Q: The target is phage tail protein E from Gammaproteobacteria: MSISITLNFPITLGTGEVLDTLSVRRAKVKDIRKMSEHKNDADKEMHLLSSLTGLVPEDLDNLDISDYAKLQEVMKEMAAGK

The starting minibinder is: SRERVIRELRELFELAKVVSEPLGEELERELVEGVEAGLSSEELERIAEEYAAKMGFLGALFAAFAINIIKQNS

Here is the predicted structure of the unmutated complex.
């Protein structure tokens, strides 16, 4: 099951594709464990979000800050069982 | 049951330690003690929400996981 997030500011992926929505899958234990492969909290966060959205970190870095904040909020809601 | 909630919380925070020591140690202690003391699910959720409000994303994420455990067992 996944949640779709509409971007206020679409991004152009490295492939040239323009993306106006993110599809975010629910996190599994293995996704959480994989965060331990990274040294700092920023990298842990980025790689978790990369795994759950299917976007590479470079593409996530191109999100508008307000759309990144939407992604963070959706993650917290999904973790709480919403 | 209280035993199930405590077990699930401890398992969650063992996963948190794998991610980053000492992520969530204070929250785990407060929630387990609250369950043992018979706090309501609403009181336990407020504890987790207050913790989340002062933490970075990873801390807030684990607080949200804890809220789900509490809700599923209320």

A: All structures and outcomes here are computer predictions, with nothing measured in a lab.

Q: What happens on changing binder phenylalanine 65, which rests against target Ile32 and Ala79, to tyrosine?

A: The variant is predicted to bind far better and becomes the baseline. Tyr65 keeps target Ala79 but leaves Ile32. Its added hydroxyl may favor a different ring position, though these contacts do not explain so large a gain.

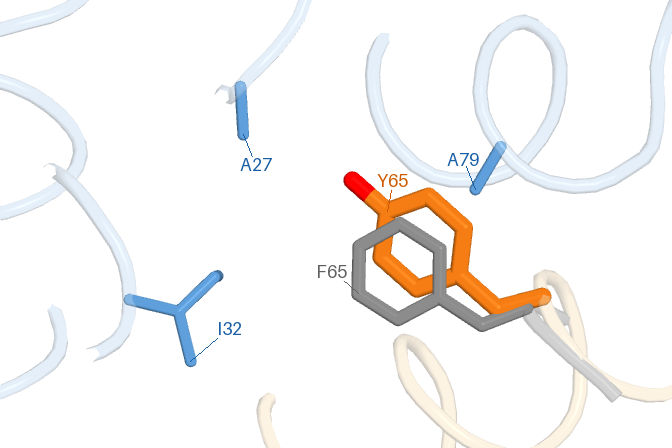
Phenylalanine 65 (gray) to tyrosine (orange), with target Ala27, Ile32 and Ala79 in blue. In every panel, a dashed line is a polar contact in that particular model; the text follows the consensus of the predictions, so the two can differ.

Q: And leucine 61 to tyrosine? It also sits in the binder's fourth helix, touching target Met75.

A: By the model, this is more likely to bind, so it is kept. Tyr61 retains target Met75 and adds Leu48 and Ala79, suggesting that the larger ring fills this hydrophobic patch more fully.

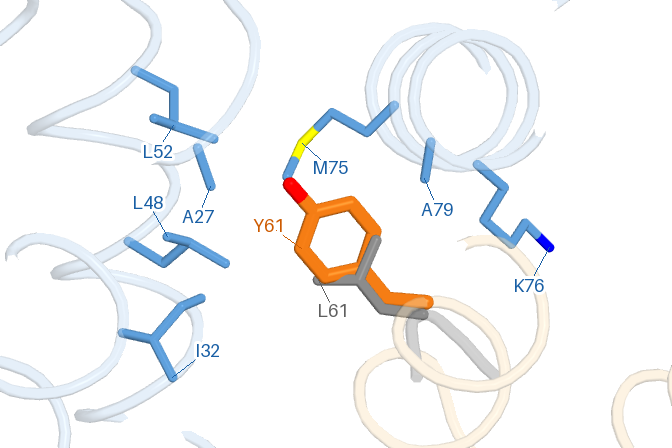
Leucine 61 to tyrosine, with target Leu48, Met75 and Ala79.

Q: Binder Tyr65 now touches target Ala79 and hydrogen-bonds to the backbone of target Ala27. What about returning tyrosine 65 to phenylalanine?

A: Predicted binding is far worse, and tyrosine stays. The ring regains target Ile32 but loses the hydrogen bond, while binder Ile67 and Lys71 let go of target Ala80. In this baseline, the hydroxyl may help position the helix.

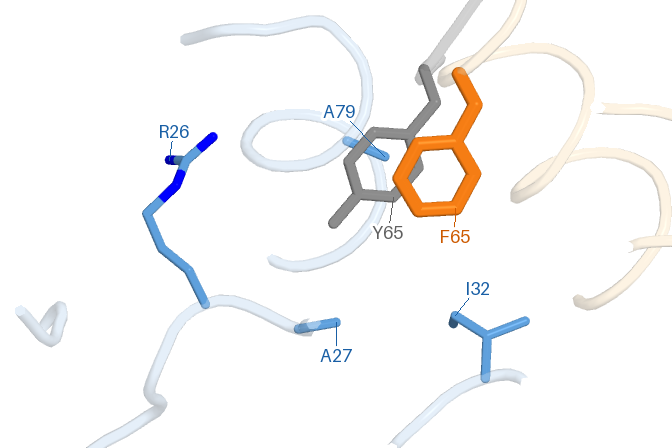
Tyrosine 65 to phenylalanine, with target Ala27, Ile32 and Ala79.

Q: In the binder's first helix, Val18 only grazes target Arg33 and Ser36. How does valine 18 to lysine fare?

A: It is far less likely to bind, by the model, and is dropped. Lys18 puts a positive charge near target Arg33, so repulsion is a plausible cause. Binder Ile67 and Lys71 also lose target Ala80.

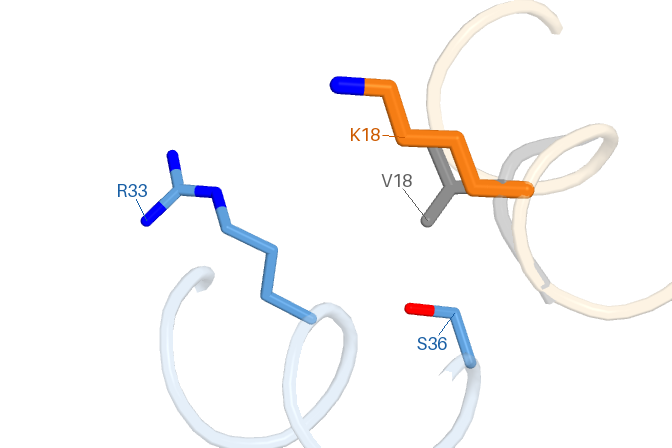
Valine 18 to lysine, with target Arg33 and Ser36.

Q: What about alanine 64 to glycine, where the fourth helix meets target Lys76, Ala79 and Ala80?

A: The variant is predicted to bind far worse, so alanine remains. The model cannot place the binder reliably. Glycine removes a methyl group and tends to destabilize helices, and either could matter.

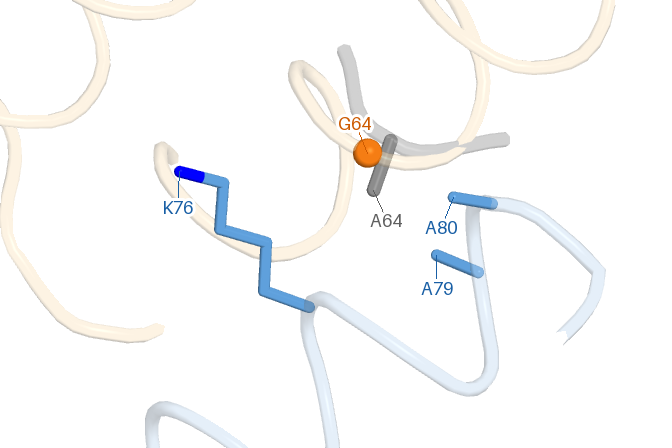
Alanine 64 to glycine, with target Lys76, Ala79 and Ala80.

Q: And leucine 15 to asparagine? This first-helix residue lies against target Val29, Ile32 and Arg33.

A: The model makes binding far less likely, and leucine is retained. No dependable arrangement of the complex emerges. A polar amide probably suits the target's hydrophobic Val29 and Ile32 poorly.

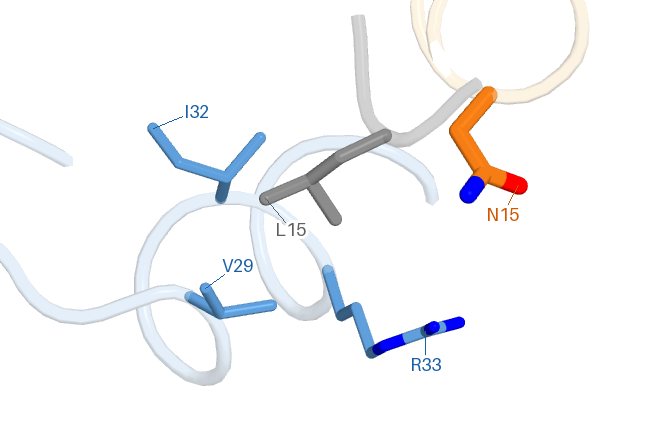
Leucine 15 to asparagine, with target Val29, Ile32 and Arg33.

Q: Binder Tyr61 contacts target Leu48, Met75 and Ala79. What does tyrosine 61 to phenylalanine do?

A: It is predicted to bind far worse and is set aside. Phe61 keeps those partners and adds target Ile32, but binder Ile67 and Lys71 lose target Ala80. The hydroxyl seems to matter, perhaps for how the helix sits, although it has no evident hydrogen-bond partner on the target.

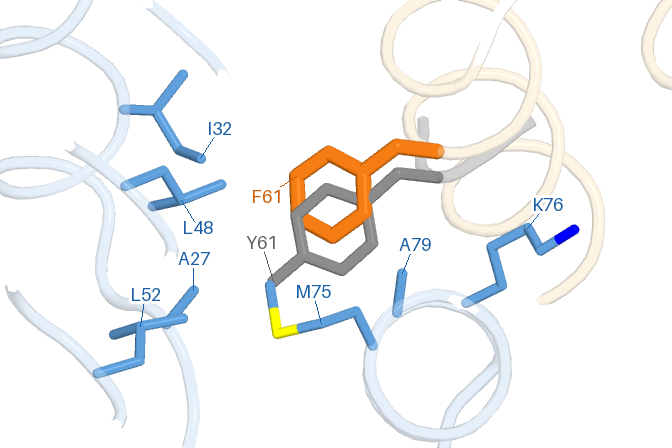
Tyrosine 61 to phenylalanine, with target Ile32, Leu48, Met75 and Ala79.

Q: What about glycine 24 to leucine, in the binder's second helix, where there is no consistent contact with the target?

A: Predicted binding is better, making this the baseline, with both tyrosines carried along. Leu24 has no steady target partner either, but contacts shift nearby. Binder Val18 takes over from Val19 in touching target Met35 and making a backbone hydrogen bond to target Lys44. The backbone of binder Ser20 bonds to target Asp41, while binder Leu15 loses target Ile32. Leucine may act indirectly, steadying its helix and repositioning the preceding loop.

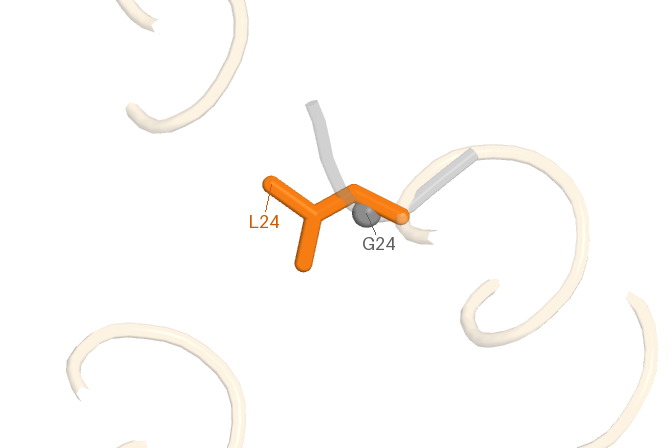
Glycine 24 to leucine, with no target residue near enough to draw.

Q: In the fourth helix, binder Leu58 now meets target Met35, Asp41 and Glu45. How does leucine 58 to tyrosine turn out?

A: By the model, it is far less likely to bind, so the baseline stands. Tyr58 keeps only target Glu45, and binder Ser20 loses its bond to target Asp41. The ring may be too bulky here.

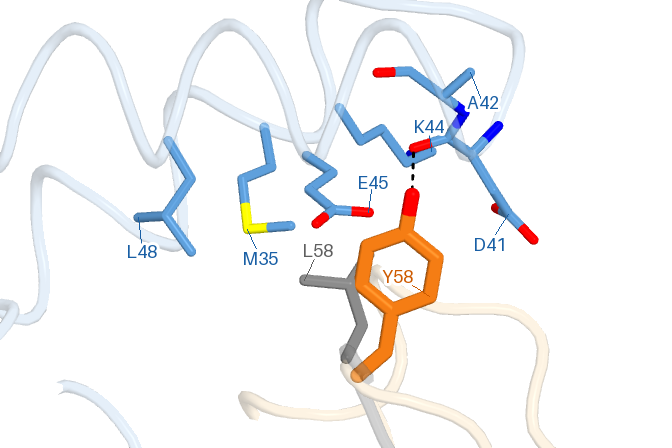
Leucine 58 to tyrosine, with target Met35, Asp41 and Glu45.

Q: And leucine 58 to phenylalanine, starting from those same contacts?

A: This variant is predicted to bind worse and is not kept. Phe58 holds leucine's partners and adds target Lys44, but binder Tyr61 loses target Ala27 and Leu48. Even without a hydroxyl, a ring seems to disturb its neighbor.

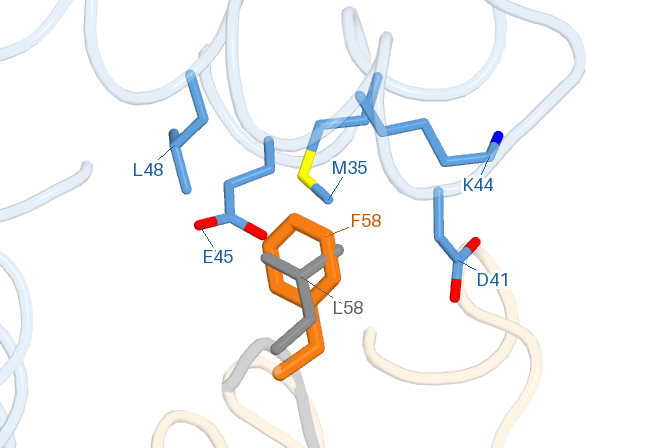
Leucine 58 to phenylalanine, with target Met35, Asp41, Lys44 and Glu45.

Q: What about leucine 58 to lysine, again beside target Met35, Asp41 and Glu45?

A: Binding is far less likely, by the model, and leucine stays. The binder finds no reliable placement. Despite the nearby acidic residues, this spot probably needs hydrophobic packing, and target Lys44 may repel the new charge.

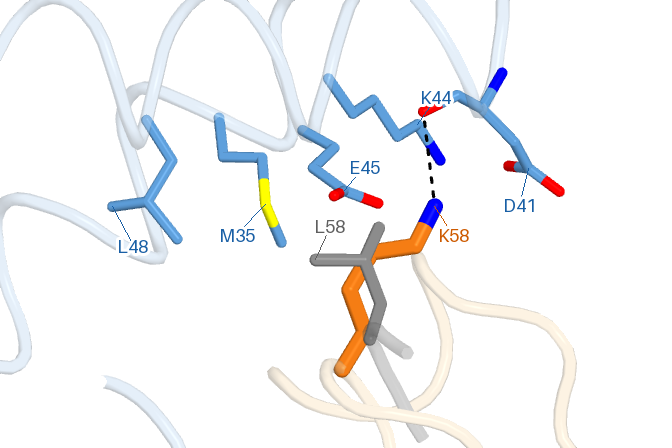
Leucine 58 to lysine, with target Met35, Asp41, Lys44 and Glu45.

Q: Binder Val18 now touches target Met35, and its backbone bonds to target Lys44. What follows from valine 18 to serine?

A: Predicted binding is about the same, so the baseline keeps valine. Ser18 instead touches and hydrogen-bonds to target Ser36, while binder Phe57, Leu58 and Phe62 pick up target Leu49, Lys44 and Met35, respectively. The gains may offset the losses.

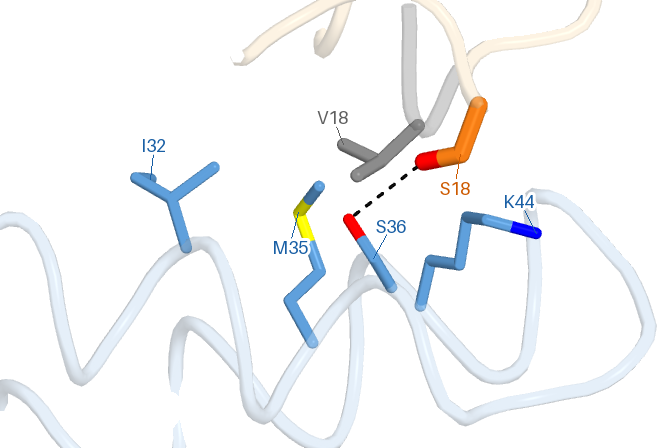
Valine 18 to serine, with target Met35, Ser36 and Lys44.

Q: And tyrosine 61 to isoleucine? The ring currently spans target Ala27, Leu48, Met75 and Ala79.

A: The variant is predicted to bind far worse and is discarded. Ile61 reaches only target Met75 and Lys76. A shorter, branched side chain apparently cannot cover the same patch.

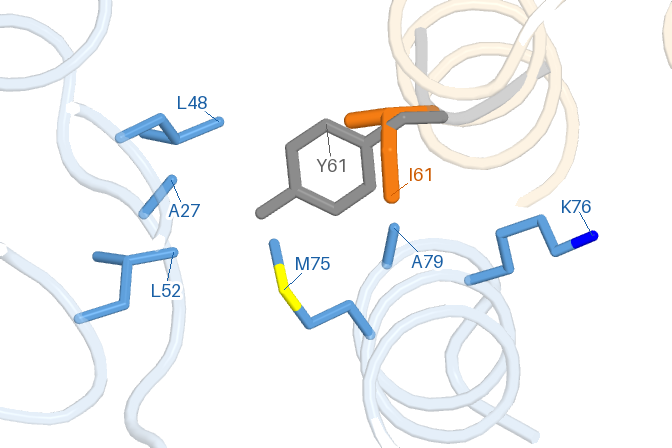
Tyrosine 61 to isoleucine, with target Ala27, Leu48, Met75 and Ala79.

Q: Binder Tyr65 still bonds to target Ala27's backbone and touches target Ala79. What does tyrosine 65 to phenylalanine do with binder Leu24 present?

A: This time it is about as likely to bind, by the model, and tyrosine remains. Phe65 keeps target Ala79 without the hydrogen bond. Since the same change is very costly with Gly24, Leu24 appears to make the interface less dependent on this hydroxyl.

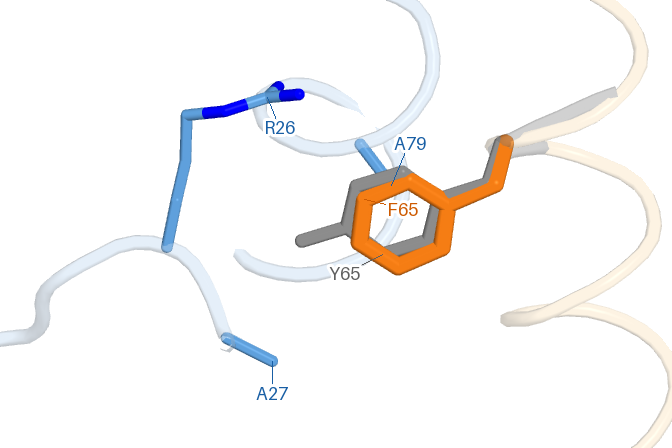
Tyrosine 65 to phenylalanine, with target Arg26, Ala27 and Ala79.

Q: What about serine 20 to glutamate, in the binder loop whose backbone bonds to target Asp41?

A: Predicted binding is essentially unchanged, and serine stays. Glu20 makes the same bond, and binder Lys71 gains one to the backbone of target Ala80. The side chain probably matters little because the backbone makes the contact.

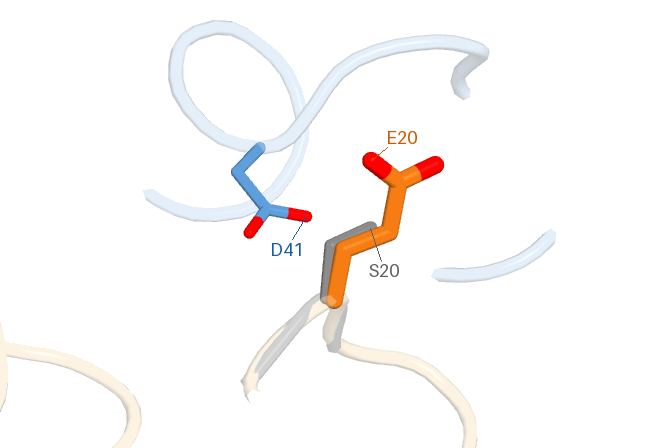
Serine 20 to glutamate, with target Asp41.

Q: And phenylalanine 57 to isoleucine? This fourth-helix ring lies against target Glu45, Gln72, Met75 and Lys76.

A: The model finds it far less likely to bind, so phenylalanine is retained. Ile57 loses target Met75. Binder Tyr61 gains a hydrogen bond to target Glu45 but leaves Ala27 and Ala79, and binder Tyr65 loses its bond to target Ala27. The ring may help seat the whole helix.

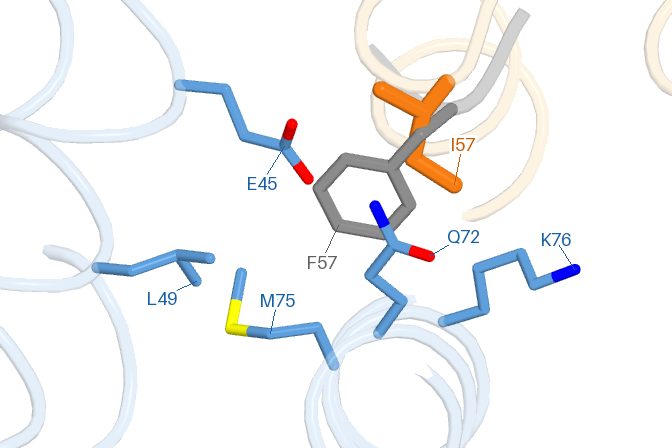
Phenylalanine 57 to isoleucine, with target Glu45, Gln72, Met75 and Lys76.

Q: Which design is best overall?

A: It combines phenylalanine 65 to tyrosine, leucine 61 to tyrosine and glycine 24 to leucine. It is predicted to bind far better than the start, with a confidently modelled interface. Its sequence is: SRERVIRELRELFELAKVVSEPLLEELERELVEGVEAGLSSEELERIAEEYAAKMGFLGAYFAAYAINIIKQNS

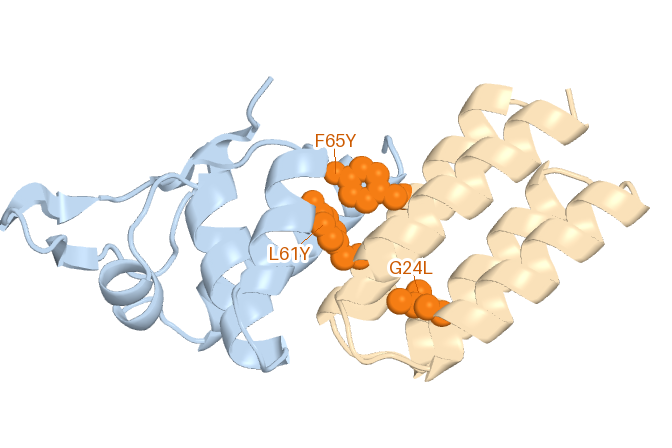
The final complex, with the target pale blue, the binder pale orange and the changed side chains as orange spheres.

Q: What does this target want from a binder?

A: The predictions favor an interface carried mainly by the binder's fourth helix. Phe57 and Tyr61 supply rings around target Met75, Leu58 offers a medium-sized hydrophobic side chain beside target Met35, and Ala64 tucks a methyl against target Lys76, Ala79 and Ala80. Binder Tyr65 reaches the backbone of target Ala27, though phenylalanine serves about as well once binder Leu24 is present.

Elsewhere on the binder, they favor hydrophobic Leu15 against target Val29 and leucine over glycine at 24, while tolerating serine at 18 or glutamate at 20. They argue against lysine at 18 or 58, aromatic rings at 58, isoleucine at 57 or 61, phenylalanine at 61, asparagine at 15 and glycine at 64.